A nanobody against uracil phosphoribosyltransferase

The starting design was a nanobody that sat against a largely helical patch of uracil phosphoribosyltransferase from Bacillota, held mainly through CDR2 and CDR3. All structures and binding effects here were computed and would need experiments to confirm them.

The target: MNYKHPNLFVMIPYEERNRVSGYFDLSVVGEEYAKLLGDLTDELSTYAVSKNDVGENAVIIPILRAGMSMSNRLTKRLPKADVARISMRRNLHTLKPFVAWDEFEQIKEPESKRVFITDPALATAGSILKTLEHMKKYGFKDENVVIMAMFGCQSGIERIFKEHPEVKLFLVHMADGIREDGYLLPYNGDTGDRLYGVRENEYVI

The starting nanobody: QVQLQESGGGLVQPGGSLRLSCAASGTTISSNALGWYRQAPGKERELVASIFRSGLIDYAESVEGRFTISRDNVKNTLYLQMNSLKPEDTAMYYCRDLDSQSWGQGTQVTVSS

The two are predicted to dock like this:
């Protein structure tokens, strides 16, 4: 993909897309998928931390449930970081995300914290945008926010930068687009289902 | 244990060139993410260039087009070729294994007439 932004960092460009082909092979599940996801997340974590090292002053915010798959790997690079989870649900009528609960109250001095948000798929960006909006109520600052995703599409990324131009976004790879139902193209399944063997339908991208 | 030793620093005139080397032991650099950092007096250490297992290479905006990171897997050595040097490039330069987070000892680069 040729889309560029000064705060967008893409680990594997389009020309090297064969290096993520296993992610789009839906027969890769369970332990094999977990290793693939883990290896990519480890390199992404190293990349993001190398450009945003803050020592002990970091908070990791996984958007549940899928974001935990990434945050577990990131904690190895940020062993002193607090983890403050956020859980999203979807309104059955409007189909818009809302915050079911979060752990942000426990974070002291949020305005000075370097924040790493993890969410494997950035499609419509609805959950990420709601998370950013919610974080502002606690005093977190956009200029301190790093978003880490495995894949994202241009339209979702543009939504984020339009409303939150100061955040940084680190991706493994740019997706080709987004389906009508909110899944990225090419289709890569549900991260939770591929990791854990259960269908997860409470999480709308 | 990962050990990193930088060399190649020195005094150079503006517009000149230097090549820094970082010899590694206790790890194989072809399988690791590696970076060059620098620290000017009174400033925080900053990432200058990095090279990743994936082949990703990243540069700080201030050095892009002038500096080139590379590695020699046979010699197990990381390099930083620095061209068109400016006084603001004056700093202690460190190599770092980004996976283990190990640092080298540093090598001084001074750009002055």
């Amino acid at each position: 993909m040729n889309y560029k932004h000064p705060n967008l960092f893409v680990m594997i460009p389009y020309e090297e897309r064969n290096r993520v082909s296993g992610y789009f092979d839906l027969s890769v599940v369970g332990e094999e998928y977990a290793k693939l996801l883990g290896d990519l997340t480890d390199e992404l974590s190293t990349y993001a931390v190398s450009k945003n090292d803050v020592g002990e002053n970091a908070v990791i915010i996984p958007i549940l449930r899928a974001g935990m798959s990434m945050s577990n790997r990131l904690t190895k690079r940020l062993p002193k970081a607090d983890v403050a989870r956020i859980s999203m649900r979807r309104n059955l009528h409007t189909l818009k995300p809302f915050v079911a609960w979060d752990e942000f109250e426990q974070i002291k001095e949020p305005e000075s914290k370097r924040v790493f948000i993890t969410d494997p798929a950035l499609a419509t960006a609805g959950s990420i945008l709601k998370t950013l909006e919610h974080m502002k109520k606690y005093g977190f600052k956009d200029e301190n926010v790093v978003i880490m995703a495995m894949f994202g599409c241009q339209s979702g990324i543009e939504r984020i930068f339009k409303e939150h131009p100061e955040v940084k976004l680190f991706l493994v790879h740019m997706a080709d687009g987004i389906r009508e139902d909110g899944y990225l193209l090419p289709y890569n399944g549900d991260t939770g289902d591929r990791l854990y063997g259960v269908r997860e339908n409470e999480y709308v991208i | 244990q990962v050990q990193l030793q930088e060399s190649g620093g020195g005094l150079v005139q503006p517009g000149g060139s230097l090549r820094l080397s970082c010899a590694a032991s206790g790890t194989t650099i072809s399988s690791n993410a590696l970076g060059w950092y620098r620290q000017a007096p009174g400033k925080e250490r900053e990432l200058v260039a990095s090279i990743f297992r994936s082949g990703l290479i990243d540069y700080a905006e201030s050095v892009e087009g002038r500096f080139t990171i590379s590695r020699d897997n046979v010699k197990n050595t990381l390099y930083l070729q620095m061209n068109s040097l400016k006084p603001e490039d004056t700093a202690m330069y460190y190599c770092r294994d980004l996976d283990s987070q190990s640092w080298g000892q540093g090598t001084q680069v001074t750009v002055s007439s």

Residues are numbered sequentially along each chain. From CDR2, Phe52, Ser54, Leu56 and Asp58 met the target around its Glu43 and Tyr47. From CDR3, Leu98 lay on the target's Thr46 and Ser50, and Asp99 paired with its Arg77. Each mutant was built on and compared with the best design so far, the reference.

1. For predicted binding, arginine 53 to tyrosine was very harmful. This CDR2 arginine had only grazed the target's Asp39 and Glu43, yet the mutant could not be placed reliably. A positive charge may have suited that acidic patch even without close contact.

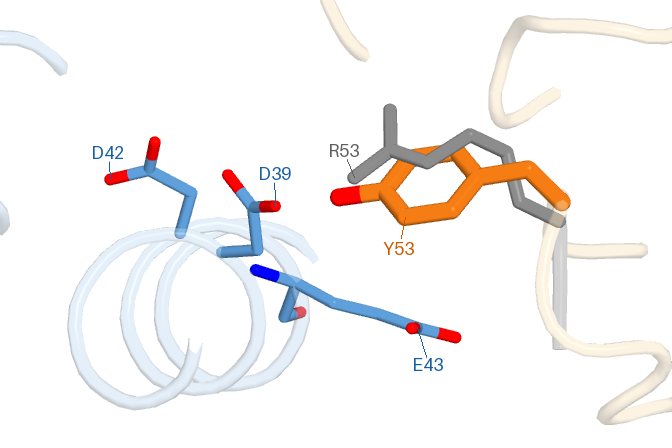
Arginine 53 to tyrosine near the target's Asp39, Asp42 and Glu43, with the old side chain gray, the new one orange and target residues blue. Dashes in these pictures mark polar contacts in a single prediction; the text follows the consensus of the predictions, so the two can differ.

2. Against the reference, phenylalanine 52 to lysine was predicted to be far worse. The ring had rested on the target's Glu43, Thr46 and Tyr47, and lysine gave no dependable binding mode. A flexible, charged chain was probably a poor substitute for a flat nonpolar face.

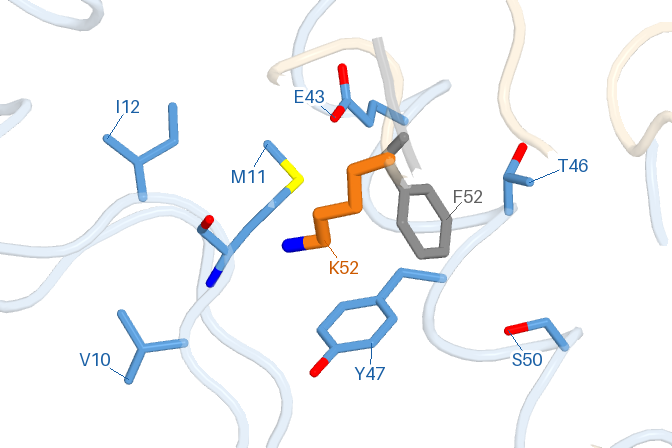
Phenylalanine 52 to lysine, overlaid on the earlier pose, near the target's Glu43, Thr46 and Tyr47.

3. Next came arginine 53 to isoleucine, and the computed verdict was a loss. Isoleucine still brushed the target's Glu43 but no longer reached Asp39. Losing the charge may have mattered more than losing so faint a contact.

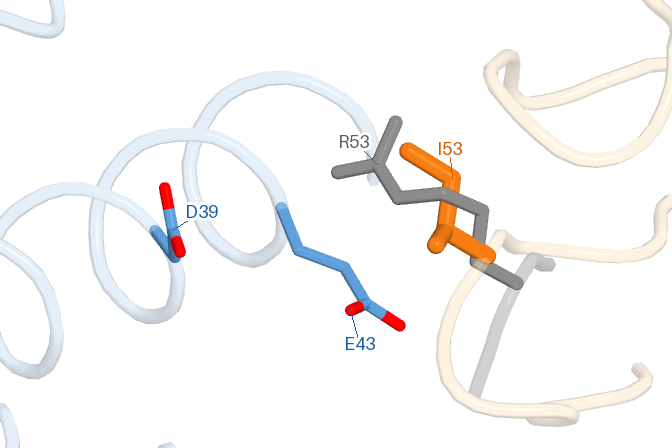
Arginine 53 to isoleucine beside the target's Asp39 and Glu43.

4. With aspartate 58 to alanine, predicted binding was greatly diminished. The aspartate had lain against the target's Tyr47 and Lys51, hydrogen-bonding to the first and forming a salt bridge with the second. A methyl group could make neither bond, which likely explained the mutant's uncertain placement.

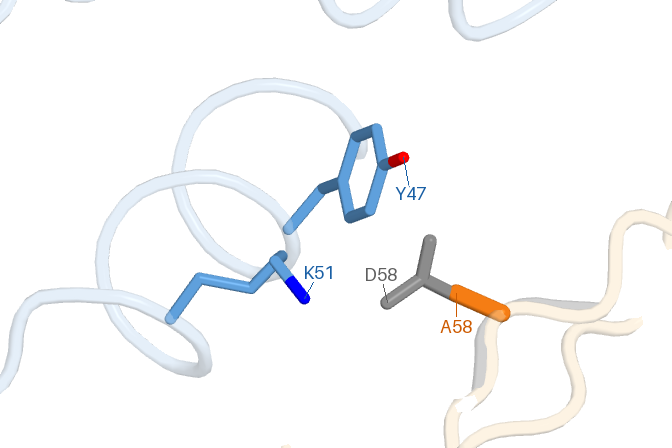
Aspartate 58 to alanine, overlaid on the earlier pose, with the target's Tyr47 and Lys51.

5. The thing to know about arginine 96 to leucine was that it sharply weakened the modelled interaction. This CDR3 arginine had formed a salt bridge with the target's Asp53. Neutral leucine could not replace that pairing, and no convincing complex emerged.

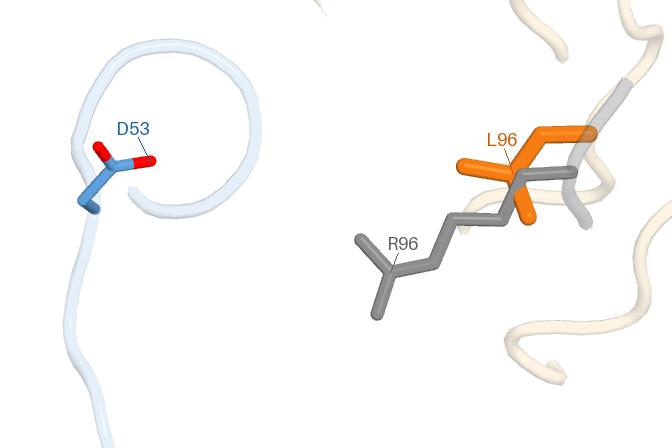
Arginine 96 to leucine near the target's Asp53.

6. Serine 54 to alanine was harmful to predicted binding. Serine had hydrogen-bonded to the target's Glu43 and, through a backbone bond, to its Arg19. The mutant's position was unclear, perhaps because alanine gave up the hydroxyl and offered nothing in return.

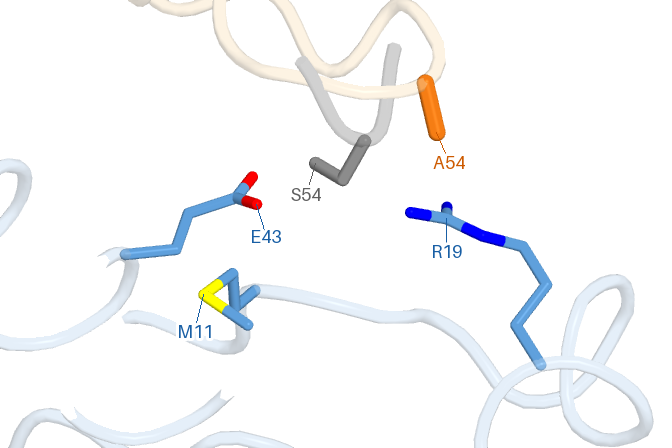
Serine 54 to alanine, overlaid on the earlier pose, with the target's Met11, Arg19 and Glu43.

7. Phenylalanine 52 to valine came out far worse than the reference in the prediction, with no trustworthy placement. Valine kept the nonpolar character but was probably too short to span the target's Glu43, Thr46 and Tyr47 as the ring had.

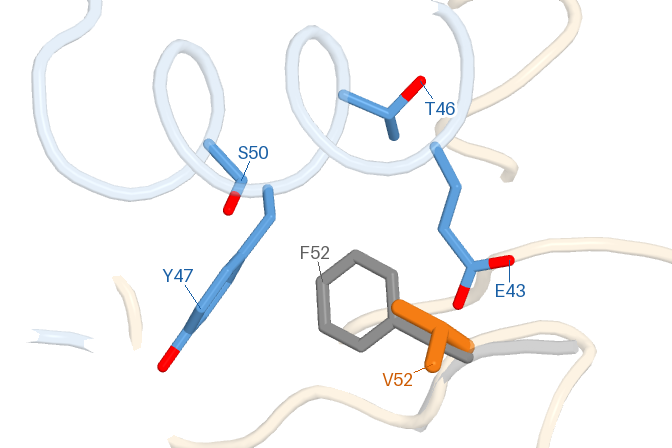
Phenylalanine 52 to valine, overlaid on the earlier pose, with the target's Glu43, Thr46, Tyr47 and Ser50.

8. For arginine 53 to serine, the computed verdict was a heavy loss. The light touch on the target's Asp39 and Glu43 gave way to an unsettled complex. Three neutral replacements had now fallen short, though the contacts did not explain why isoleucine cost the least.

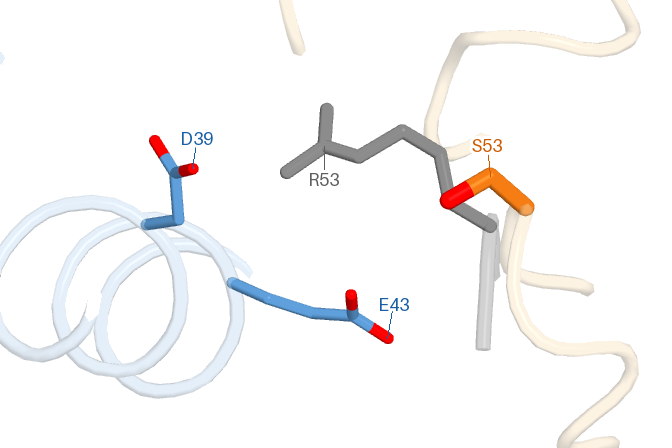
Arginine 53 to serine, overlaid on the earlier pose, near the target's Asp39 and Glu43.

9. In the aspartate 99 to asparagine mutant, expected binding fell steeply. Aspartate had made a hydrogen bond to the target's Thr46 and a salt bridge with its Arg77. Asparagine kept the shape without the charge and could not be positioned reliably, perhaps because nothing compensated for the missing bridge.

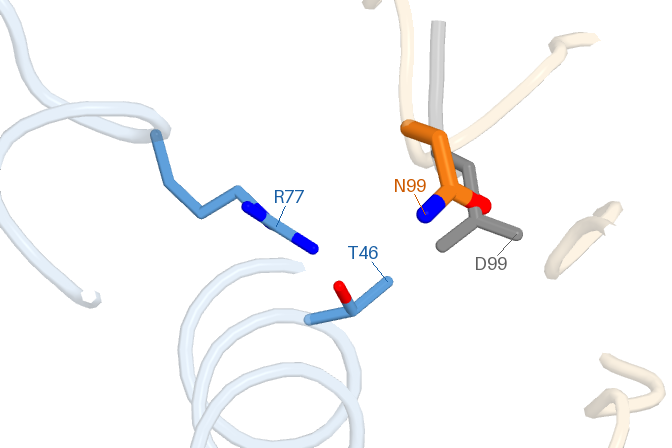
Aspartate 99 to asparagine with the target's Thr46 and Arg77.

10. Leucine 56 to phenylalanine strengthened the predicted interaction, and this mutant became the reference. Both side chains lay on the target's Met11 and Tyr47, but the broader ring plausibly covered them better. The binder's Arg53 also gained a backbone hydrogen bond to the target's Glu43, while Phe52 lost its packing on Glu43 and Asp58 its packing on Lys51.

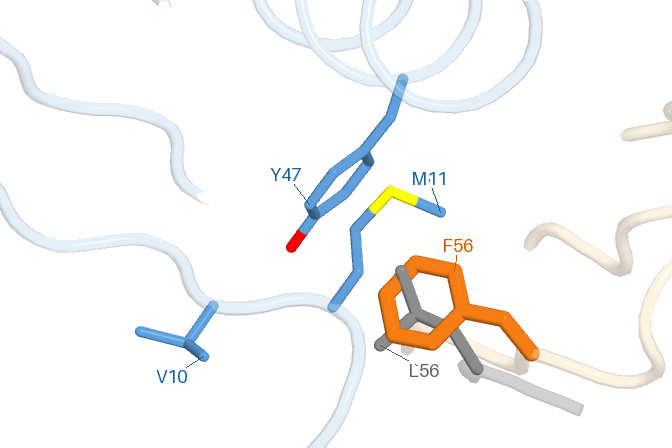
Leucine 56 to phenylalanine with the target's Val10, Met11 and Tyr47.

11. For modelled binding, phenylalanine 56 to glycine was very damaging. Glycine left no side chain to cover the target's Met11 and Tyr47, and no clear binding mode remained. Together with the previous mutant, this suggested that the site rewarded nonpolar bulk.

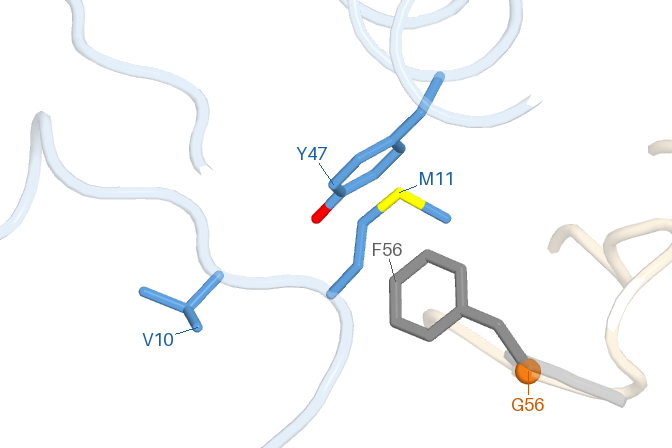
Phenylalanine 56 to glycine, overlaid on the earlier pose, with the target's Val10, Met11 and Tyr47.

12. Set against the reference, phenylalanine 52 to arginine was computed to be much worse. The ring had been lying on the target's Thr46 and Tyr47, whereas the mutant could not be seated with any certainty. As with lysine, having the target's acidic Glu43 nearby apparently did not make up for the ring.

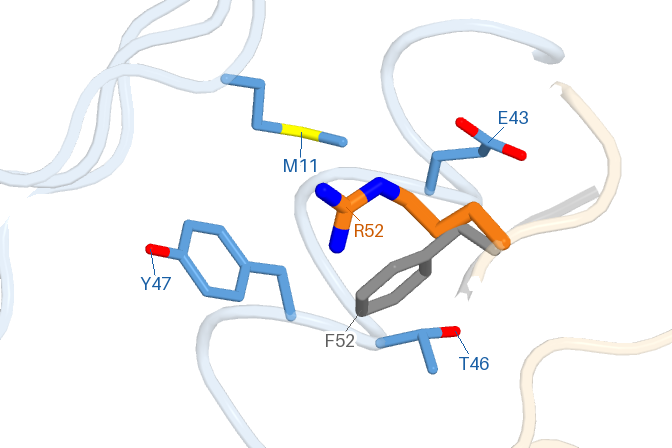
Phenylalanine 52 to arginine, overlaid on the earlier pose, with the target's Met11, Glu43, Thr46 and Tyr47.

13. Then came serine 54 to isoleucine, a predicted gain that was carried forward. Serine's side-chain hydrogen bonds were gone, but isoleucine nestled against the target's Ile12 and Glu43, with backbone hydrogen bonds to Arg19 and Glu43. The binder's Phe52 picked up the target's Met11 and Glu43, and Arg53 packed against Glu43, while framework Leu47 left the target's Lys51. The hydroxyl thus seemed dispensable when its replacement, unlike alanine, added enough nonpolar contact.

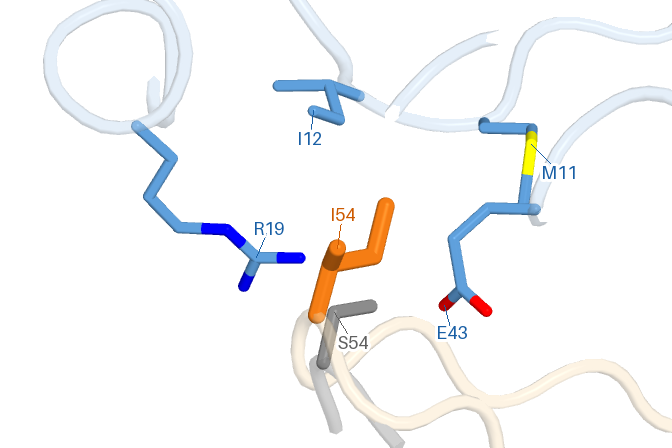
Serine 54 to isoleucine with the target's Met11, Ile12, Arg19 and Glu43.

14. With aspartate 99 to threonine, predicted binding was enhanced, making this the new reference. The hydrogen bond to the target's Thr46 and the salt bridge with Arg77 disappeared, and both Thr99 and its neighbour Leu98 made backbone hydrogen bonds to Arg77 instead. The binder's Arg53 lost its packing and salt bridge with the target's Glu43, but also an unfavorable closeness to the positive Arg77. A negative charge at 99 was therefore not essential, and threonine may have allowed a loop arrangement that asparagine, tried on an earlier reference, did not.

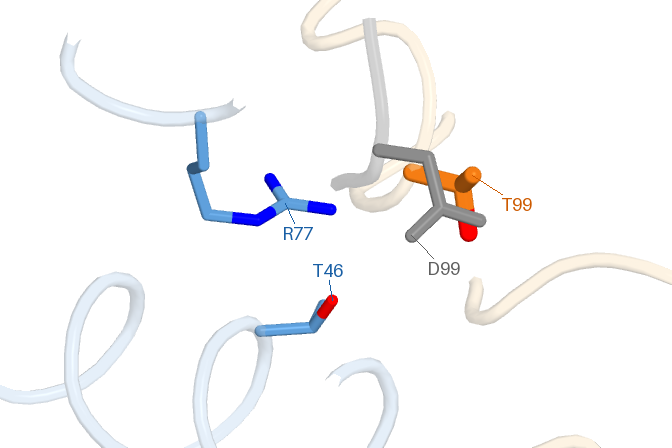
Aspartate 99 to threonine with the target's Thr46 and Arg77.

15. The thing to know about arginine 53 to valine was that it left the modelled interaction about the same, so arginine stayed. Valine kept the backbone hydrogen bond to the target's Glu43 and added some packing there. Any need for the charge had apparently faded, perhaps because the intervening mutations held CDR2 better, although valine itself was never tried in the starting design.

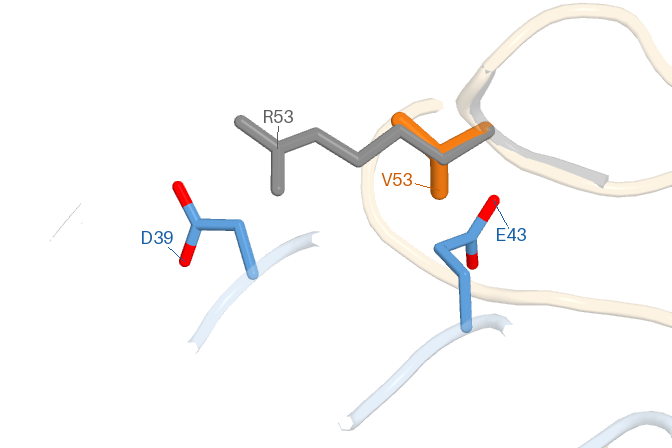
Arginine 53 to valine beside the target's Asp39 and Glu43.

16. Phenylalanine 52 to leucine was severely harmful to predicted binding. Leucine kept the target's Met11 and Tyr47 but lost Glu43 and Thr46, and the binder's Leu98 also came off Thr46. New contacts from the binder's Tyr37, Leu47 and Arg53, to the target's Ser50, Lys51 and Glu43 respectively, did not compensate. Even a sizeable aliphatic chain seemed unable to match the ring's reach.

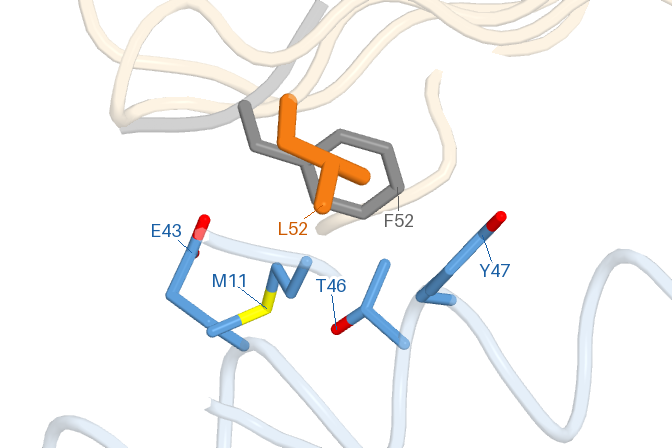
Phenylalanine 52 to leucine with the target's Met11, Glu43, Thr46 and Tyr47.

17. Compared with the reference, isoleucine 54 to tryptophan was predicted to be far worse. Tryptophan lay on the target's Arg19 and Glu43 and kept the backbone hydrogen bond to Arg19. It lost the one to Glu43, along with isoleucine's packing on Met11 and Ile12, and the binder's Glu44 came close to the target's like-charged Asp53. The large ring probably did not fit where isoleucine had.

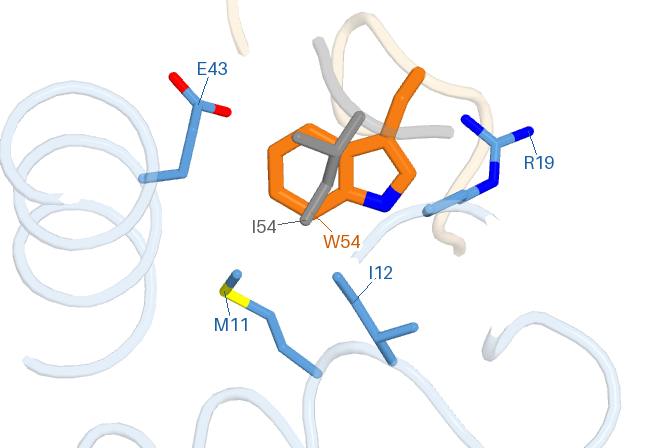
Isoleucine 54 to tryptophan with the target's Met11, Ile12, Arg19 and Glu43.

The best design was mutant 14, carrying leucine 56 to phenylalanine, serine 54 to isoleucine and aspartate 99 to threonine. It was predicted to bind far better than the starting nanobody, with a confidently modelled interface.

Its sequence: QVQLQESGGGLVQPGGSLRLSCAASGTTISSNALGWYRQAPGKERELVASIFRIGFIDYAESVEGRFTISRDNVKNTLYLQMNSLKPEDTAMYYCRDLTSQSWGQGTQVTVSS

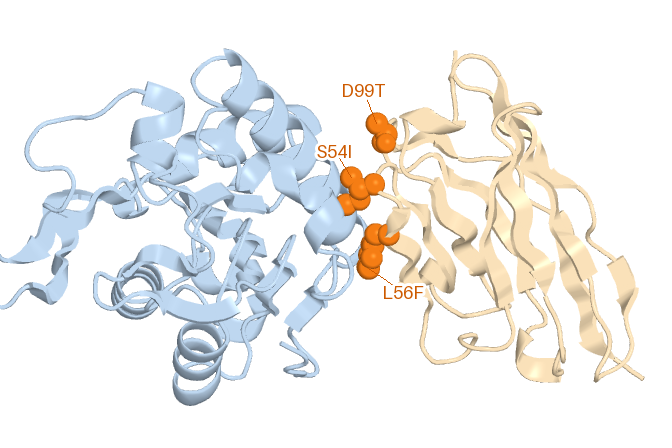
The whole final complex, with the target pale blue, the binder pale orange and the side chains that differ from the start as orange spheres.

For this target, the predictions favored a nonpolar CDR2 cluster over the target's Met11, Ile12, Glu43, Thr46 and Tyr47. That meant phenylalanine at binder positions 52 and 56 and a medium, branched side chain, isoleucine, at 54, with backbone hydrogen bonds to the target's Arg19 and Glu43. They also favored the binder's Asp58 for the target's Tyr47 and Lys51, and threonine at 99, which joined Leu98 in backbone bonds to the target's Arg77. Arginine at binder position 96 was preferred to leucine, although its salt bridge was not seen in the final complex. At 53, arginine was the safest choice, with valine its equal in the improved design.

The predictions argued against basic or smaller aliphatic side chains at binder position 52, tyrosine, serine or isoleucine at 53, alanine or tryptophan at 54, glycine at 56, alanine at 58 and asparagine at 99.